Substitutions in an antibody Fv against a PqqD family protein

The target is a PqqD family protein from Puniceicoccales, possibly a single domain of it: MDQKQNTAIITLAGKKAELCFDRHARYRYGQMGGNLNALLTIPGQDYFQTIILIWAALDEQGRKTYPSADMLVDELTEQDERYEAVLQAAVNAGWFGKQSKKENS

The starting Fv, with its heavy chain (HC) and light chain (LC) each numbered sequentially: VH: EVQLQQSGAELVRAGSSVKMSCKASGYNVTHSKINWVKQRPGQGLEWIGYIRFKKGKTKYNEKFKGKTTLTVDKSSSTAYMQLRSLTSEDSAVYFCARGGYAGLYRTLAYWGQGTTLTVSS VL: DIQMTQTTSSLSASLGDRVTISCRASQDISYFLNWYQQKPDGTVSLLIYYTDWLHSGVPSRFSGSGSGTDYSLTISNLEQEDIATYFCQQSYNYPLTFGGGTKLEIK

In silico complex, binder last:
Amino acid sequence: MDQKQNTAIITLAGKKAELCFDRHARYRYGQMGGNLNALLTIPGQDYFQTIILIWAALDEQGRKTYPSADMLVDELTEQDERYEAVLQAAVNAGWFGKQSKKENS
Amino acid sequence: EVQLQQSGAELVRAGSSVKMSCKASGYNVTHSKINWVKQRPGQGLEWIGYIRFKKGKTKYNEKFKGKTTLTVDKSSSTAYMQLRSLTSEDSAVYFCARGGYAGLYRTLAYWGQGTTLTVSS
Amino acid sequence: DIQMTQTTSSLSASLGDRVTISCRASQDISYFLNWYQQKPDGTVSLLIYYTDWLHSGVPSRFSGSGSGTDYSLTISNLEQEDIATYFCQQSYNYPLTFGGGTKLEIK
């Protein structure tokens, strides 16, 4: 019974947005140039990668409000407090893991 | 260069309060958070909580909620920890530590030198 | 809360040895495991994050491994400056929790 294990609720421009880290979000993250290793290991990539992460997890209405990840730049800041819930949801969804000898950077 | 400079050692009476400081330098503190960690001899390290400079938002380990208050002064880039109702169990070294970037949010990448607190009866 | 266990509280080894320090979590922590070094003067520094990623400036003789609940820190070619206490810490969930530490001495 792990309801909302792969979801987070954050406030964007004063309104609640529900993020869901499902397989479609994972696909959108990759399509937008998301790189989970870069998020974890490359200085300066964390802000950029987390913005893509949030955008990828928006529902359809959220993506209409923010048609691209760069539209979130003015809303989100470096080390934004909202990132804790976002990253935890992605962790819970199993996005952060190591594959055997395949994708090491 | 990131530096966290902590206030000096404290010797205080049981039942009183103490407030110690952690001054951050060498980076833009606006978006950072400062973690606090307790180390008693023989009990290892315990995470107390963190505070964000921007709005003073905190997260506490439940074990420490009634014991500690975290605050910040943005103009001096200084974080503070106040411990109340001191007992001998509060005698420890207290560290402040800064997290890293996004993938390292829960990693304590830079540490202060520690403040030794001794609580006397 | 996630409990972190380092069953070996102290170790003695010789210069040049390979040393392995173990850490176990009370649940799967999905590689969110960090290692810290505390020198005898009390100075604490990050060694390894996310199981096996070396923090900037850390010598390559330090390495990490593990998965699930079981993790290890390995120090190859032990040097005098490696006299320290080593702590693991899980970064999977709050509250952040540490192992009890392993004190390394050189005989």

All structures and outcomes here are computed rather than measured, so real binding may differ.

1. What's the binding verdict on LC Y50F? Unfavorable: predicted binding is weaker than for the parent, meaning the best design so far. The substitution removes the hydroxyl from a CDR-L2 tyrosine and keeps the ring. Neither version settles into a reliable position on the target, so no contact can explain the loss. The starting design remains the parent.

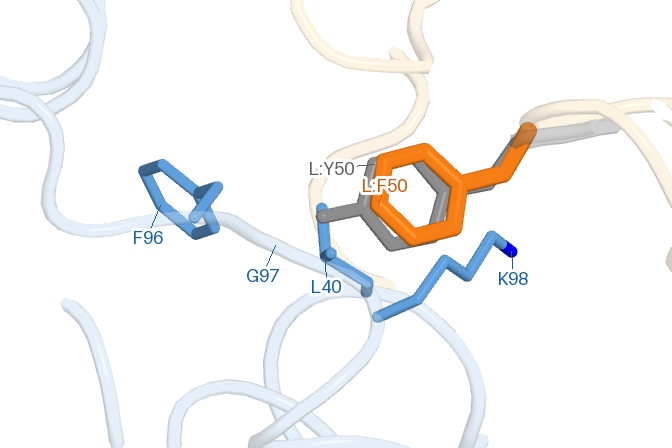
LC Y50F is shown with target Leu40, Phe96, Gly97 and Lys98, with the old side chain in gray, the new one in orange and target residues in blue. The close-ups each come from a single predicted structure, whose polar contacts are dashed; the text counts only contacts that most of the models share.

2. How does HC K33Q look for binding? Poor; binding is expected to deteriorate. A positive lysine in CDR-H1 becomes a neutral glutamine, which can form hydrogen bonds but not salt bridges. The placement is again too uncertain to say whether the charge is the reason, and HC Lys33 stays.

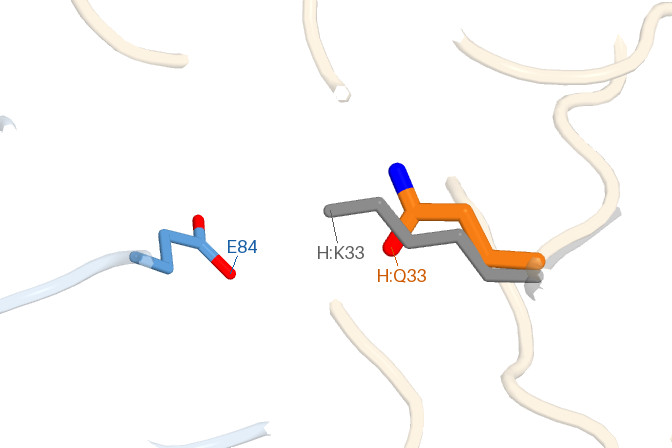
HC K33Q is shown with target Glu84.

3. Should HC G103W go into the affinity-maturation round? Yes; it is predicted to boost binding. With glycine at this CDR-H3 position the complex is poorly defined, whereas the tryptophan lies against Leu40, Leu87 and Val91 in the target's helices. Its broad ring probably gives the loop a surface to bury that glycine cannot offer. This design becomes the parent.

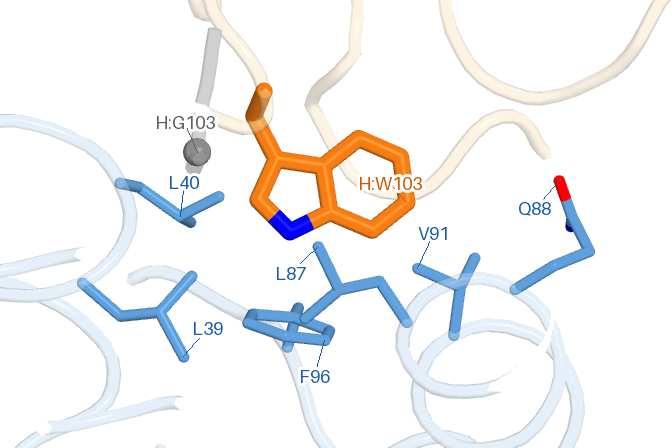
HC G103W is shown with target residues including Leu40, Leu87 and Val91.

4. Does the variant with HC R52Y and HC A102N bind more tightly or more loosely than the parent? More tightly, by prediction. In CDR-H2, Tyr52 does what the arginine does, hydrogen bonding to the backbone of target Gln79 and resting on Glu81. In CDR-H3, Ala102 touches target Asp46 and bonds to it through its own backbone, while Asn102 bonds instead to the backbone of target Leu39. Nearby, HC Tyr101 gains a backbone hydrogen bond to target Gln79, HC Trp103 reaches target Asp80, and HC Leu104 meets target Phe96. A better seated CDR-H3 may explain the gain, though neither substitution can be credited alone. Both carry forward.

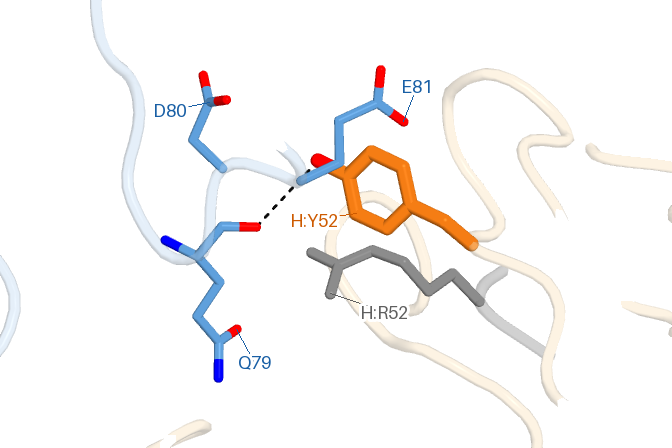
HC R52Y is shown with target Gln79, Asp80 and Glu81.

5. After HC Y52R and LC Y94W, does the binder attach better than before? No, it is modelled as attaching less well. HC Arg52 keeps the bond to the target's Gln79 backbone but leans on Gln79 instead of Glu81. In CDR-L3, Trp94 packs against and hydrogen bonds to target Glu84, just as the tyrosine does. HC Lys57 gains a salt bridge with target Glu81, but HC His31 loses its bond to the target's Glu78 backbone and HC Tyr101 its bond to Gln79. The looser hold on that target loop may outweigh the new charge pair. Both tyrosines stay.

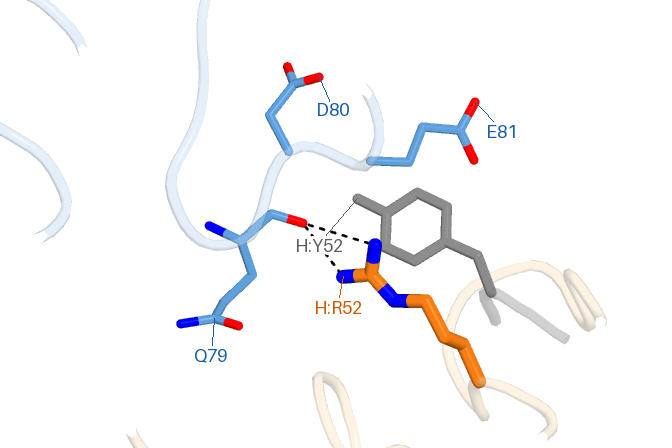
HC Y52R is shown with target Gln79, Asp80 and Glu81.

6. What's the verdict on LC Y31I, F32Y and Y50N together? Very unfavorable: predicted binding is much weaker. In the parent, LC Tyr31 of CDR-L1 lies on target Gly97 and Lys98, and LC Phe32 on target Val91 and Phe96. LC Tyr50 bonds to the target's Gly97 backbone, and both packs on Lys98 and bonds to it through its own backbone. The variant has no dependable binding position at all. Removing two rings and making another more polar plausibly dismantles an aromatic anchor, although the blame cannot be divided. The parent stands.

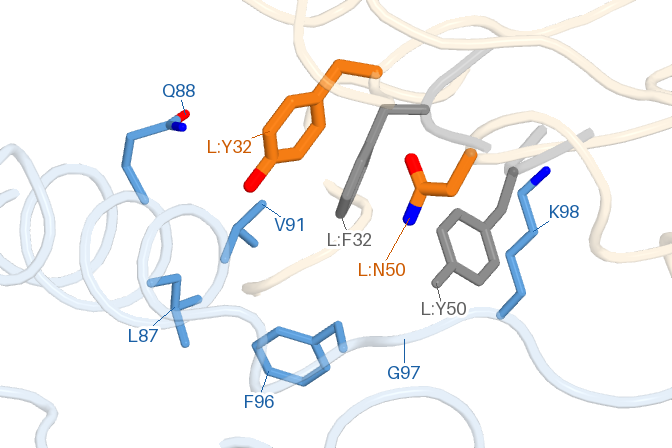
LC F32Y and Y50N are shown with target residues including Val91, Phe96, Gly97 and Lys98.

7. How do HC N102S, LC Y31W and LC D52F look for binding? Very poor; computed binding falls sharply, and the model can no longer place the binder with confidence. In the parent, HC Asn102 bonds to the target's Leu39 backbone, LC Tyr31 covers target Gly97 and Lys98, and LC Asp52 of CDR-L2 forms a salt bridge with that lysine. Phenylalanine cannot pair with a charge, serine has less reach than asparagine, and tryptophan needs more room than tyrosine. Any of these could contribute, and none is kept.

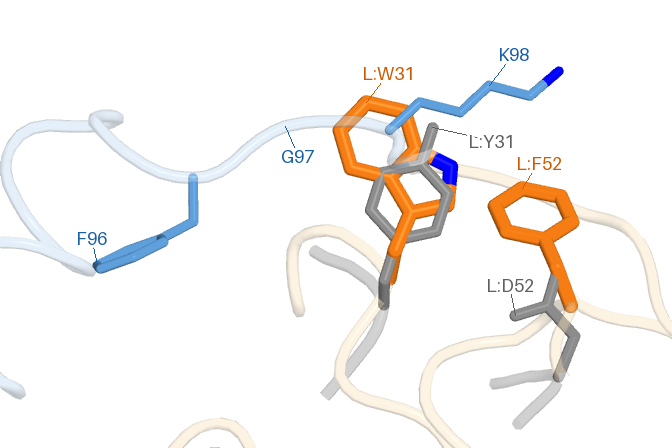
LC Y31W and D52F are shown with target Phe96, Gly97 and Lys98.

8. Should HC G100N and HC L104Y go into the affinity-maturation round? No; they are expected to undermine binding. HC Gly100 only grazes target Gln79, and asparagine there finds no lasting partner. HC Leu104 fits against target Leu87 and Phe96, whereas the tyrosine keeps Leu87 but trades Phe96 for Leu39. HC Asn102 also loses its bond to the target's Leu39 backbone. A bulkier side chain in this hydrophobic patch, or the loss of glycine's flexibility, may unsettle CDR-H3. The parent is unchanged.

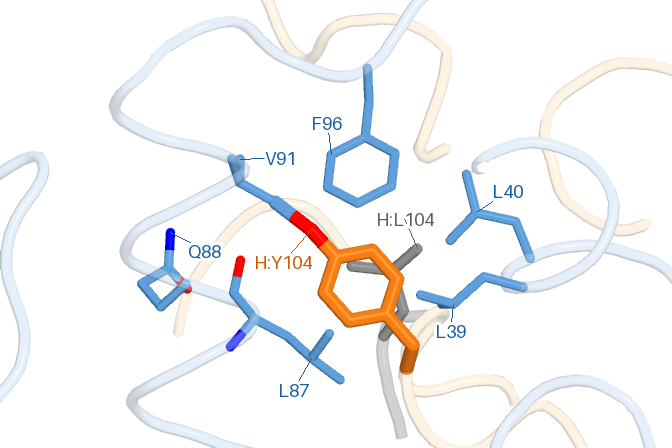
HC L104Y is shown with target residues including Leu39, Leu87 and Phe96.

9. With HC K55N, HC A109D and LC Y92R, is binding tighter or looser than the parent's? Tighter, the model predicts. In CDR-H2, Lys55 scarcely reaches target Glu81, but Asn55 hydrogen bonds to it. Position 109 in CDR-H3 makes no consistent contact as either residue. In CDR-L3, Arg92 preserves the tyrosine's packing on target Val91 and its backbone bond to Gln88, and neighboring LC Asn93 gains a bond to target Gln88. The new hydrogen bonds are a plausible source of the gain, but no substitution is isolated. All three enter the parent.

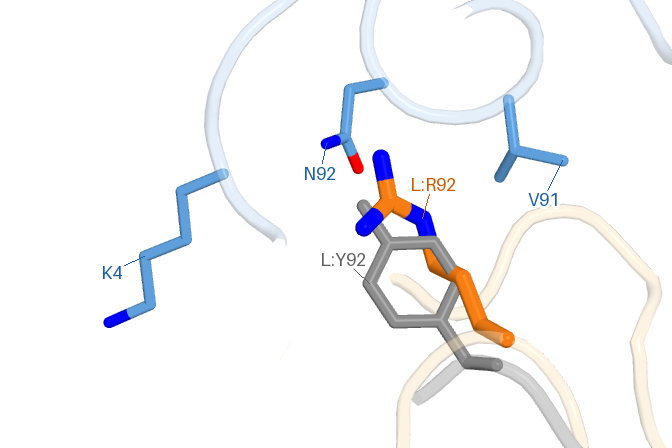
LC Y92R is shown with target Lys4, Val91 and Asn92.

10. Do HC K57Y, Y101E and W103R make the binder attach better? No, attachment is predicted to be weaker. In CDR-H2, Tyr57 rests on target Glu81 as the lysine does. HC Tyr101 packs on target Gln79 and bonds to Glu78 and Gln79, while glutamate there merely brushes target Asp46, a like charge. HC Trp103 by now lies across target Gln79, Asp80, Glu81 and Glu84; the arginine bonds to Gln79 and the Asp80 backbone and packs on Tyr83 and Leu87. HC Leu104 picks up target Leu39, but HC Lys33 loses its packing on target Glu84 and HC Tyr52 its bond to the Gln79 backbone. The new contacts seem not to make up for the lost CDR-H3 rings, and the parent stays.

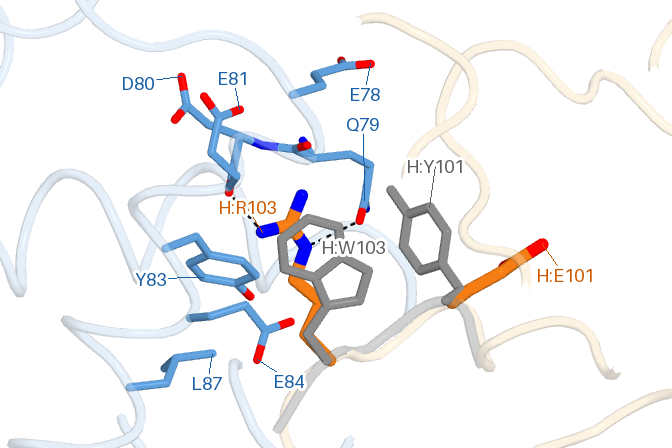
HC W103R and Y101E are shown with target residues including Glu78, Gln79, Asp80, Tyr83 and Leu87.

11. What's the binding verdict on HC W103S, HC Y105Q and LC R92Y? Unfavorable: modelled binding weakens. HC Ser103 only skims target Glu84 and Leu87, far less surface than the tryptophan covers. HC Gln105 retains the tyrosine's bond to the target's Leu40 backbone but not its packing on Leu40. LC Tyr92 matches the arginine's contacts, though LC Asn93 loses its bond to target Gln88. HC Asn102 and Leu104 gain contacts with target Leu40 and Leu39 respectively, while HC Lys33 and Tyr52 suffer the same losses as in step 10. Reduced aromatic packing is a likely cause, and the variant is dropped.

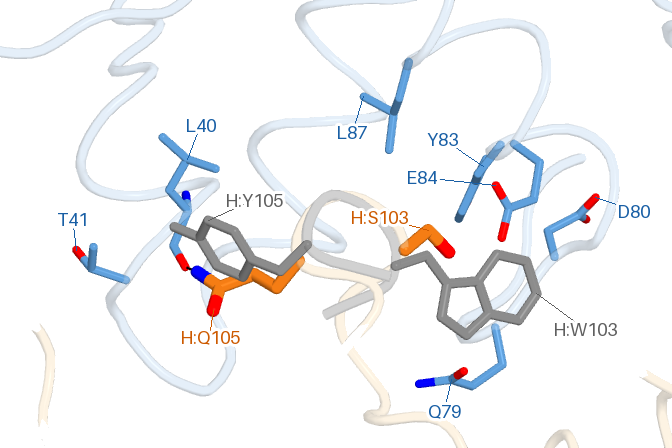
HC W103S and Y105Q are shown with target residues including Leu40, Gln79, Glu84 and Leu87.

12. How do HC Y101F, N102Q and Y105N look for binding? Poor; predicted binding declines, and the binder shifts on the target. HC Phe101 still packs on target Gln79 but lacks the tyrosine's bonds to it and to Glu78. HC Gln102 leaves the target's Leu39 backbone for those of Thr77 and Glu78, packing on Asp46, Glu78 and Tyr83. HC Asn105 gives up target Leu40 for faint contact with Tyr83, Glu84 and Leu87. HC His31 gains contacts with target Thr77 and Gln79, and HC Tyr52 swaps its bond from Gln79 to Glu84, while HC Lys33 and Trp103 come off target Glu84 and Gln79 respectively. The new arrangement apparently does not repay the lost hold on Leu39 and Leu40, so the parent stands.

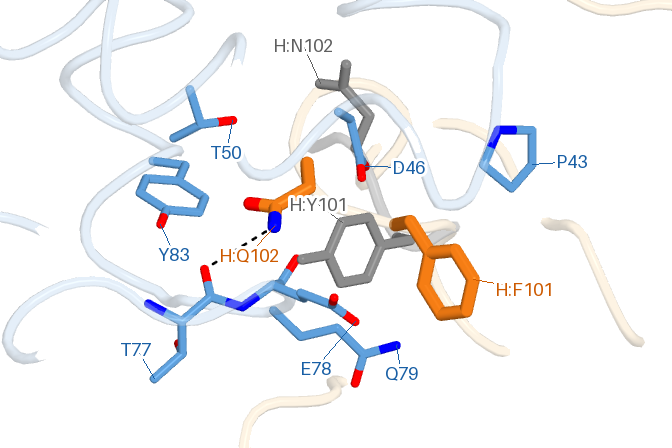
HC N102Q and Y101F are shown with target residues including Asp46, Thr77, Glu78 and Gln79, with the old binder laid onto the new pose.

13. Should LC Y50L go into the affinity-maturation round? No; the prediction is that it weakens binding. LC Tyr50 spans target Leu40 and Lys98 and hydrogen bonds to Lys98 and the Gly97 backbone. Leucine keeps only a glancing contact with Leu40. Since phenylalanine also fares worse in step 1, the position probably wants the hydroxyl as well as the ring. Tyrosine stays.

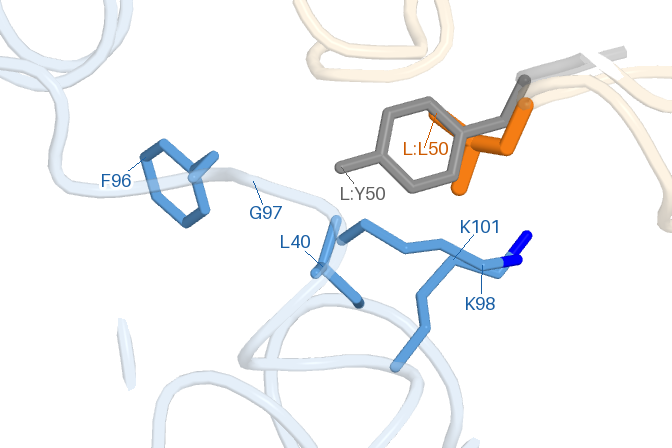
LC Y50L is shown with target residues including Leu40, Gly97 and Lys98.

14. Does the HC H31N variant bind more tightly or more loosely than the parent? It is expected to bind more tightly. In CDR-H1, His31 packs on target Gln79 and bonds to the Glu78 backbone; asparagine keeps only the packing. Elsewhere, HC Asn102 gains contact with target Asp46. With a hydrogen bond lost, the contacts do not readily explain the improvement. The substitution joins the parent.

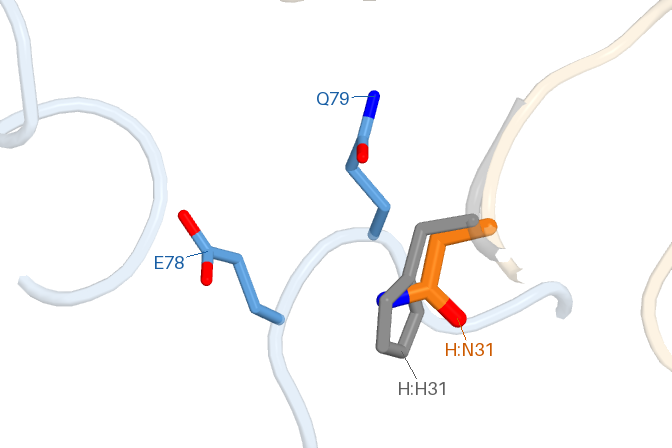
HC H31N is shown with target Glu78 and Gln79.

15. After LC F32V, does the binder attach better? No, it is computed to attach far less well. LC Phe32 sits against target Val91 and Phe96, while valine has no stable contact with the target. Valine is hydrophobic too, so what is missing is probably the ring's reach and flat face. LC Phe32 is retained.

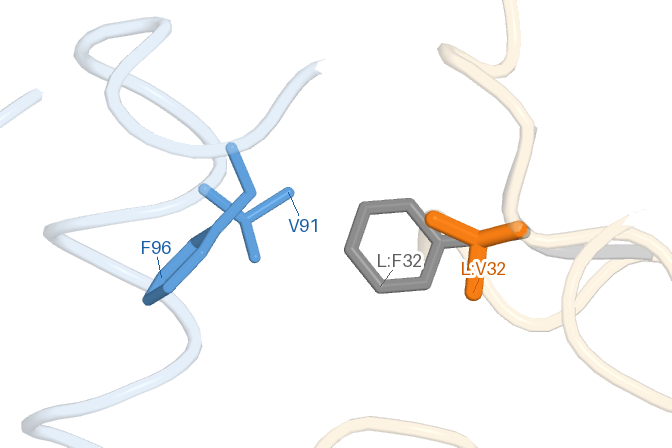
LC F32V is shown with target Val91 and Phe96.

16. What's the verdict on HC K57N with LC S91G? Favorable: stronger predicted binding. HC Lys57 has only slight contact with target Glu81 in this parent, whereas Asn57 hydrogen bonds to it, echoing HC Asn55. A short amide may meet that carboxylate more steadily than a long, flexible lysine. Position 91 in CDR-L3 has no persistent target contact as serine or glycine, but an indirect effect cannot be excluded. Both substitutions are kept.

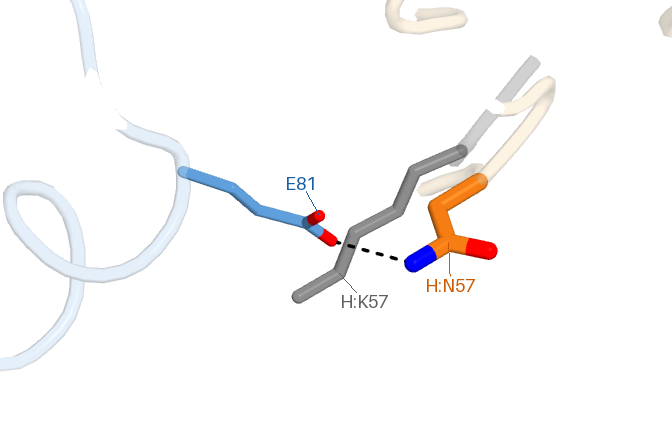
HC K57N is shown with target Glu81.

The design from step 16 is the best overall, with a confidently modelled interface and far better predicted binding than the start. It carries HC H31N, R52Y, K55N, K57N, A102N, G103W and A109D, along with LC S91G and Y92R.

Its sequence is: VH: EVQLQQSGAELVRAGSSVKMSCKASGYNVTNSKINWVKQRPGQGLEWIGYIYFKNGNTKYNEKFKGKTTLTVDKSSSTAYMQLRSLTSEDSAVYFCARGGYNWLYRTLDYWGQGTTLTVSS VL: DIQMTQTTSSLSASLGDRVTISCRASQDISYFLNWYQQKPDGTVSLLIYYTDWLHSGVPSRFSGSGSGTDYSLTISNLEQEDIATYFCQQGRNYPLTFGGGTKLEIK

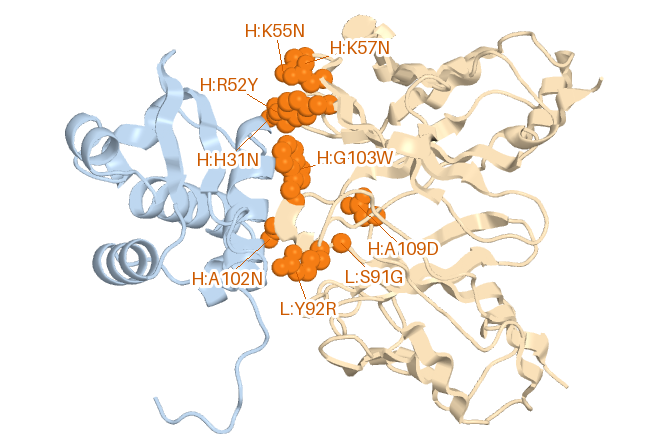
The whole final complex is shown with the target in pale blue, the binder in pale orange and side chains that differ from the start as orange spheres.

For the target's hydrophobic surface and the adjoining Gly97 and Lys98, the predictions favor large, mostly aromatic side chains. LC Phe32 covers target Val91 and Phe96, and LC Tyr50 joins target Leu40 to Gly97 and Lys98; both positions are supported by single substitutions. LC Tyr31 and Asp52 add packing and a salt bridge at target Lys98. HC Leu104 fits among target Leu40, Leu87 and Phe96, while HC Tyr105 and LC Trp53 also lie on Leu40.

Along the acidic stretch from target Glu78 to Glu84, the predictions favor rings and well-placed hydrogen bond donors. HC Trp103, a gain on its own, covers this stretch alongside HC Tyr52 and Tyr101. Short amides suit HC 55 and 57, facing target Glu81, and HC 102, at the target's Leu39 backbone, although each arrives with other substitutions. Positive charge finds a partner at target Glu84, which pairs with HC Lys33 and Arg106 and also bonds to LC Tyr94. HC Arg106 and LC Arg92 and Asn93 hold target Gln88.

The predictions argue most clearly against shrinking LC Phe32, replacing LC Tyr50 or removing the charge of HC Lys33. Less directly, they discourage giving up the CDR-H3 rings, enlarging HC Leu104 or losing the acid at LC 52.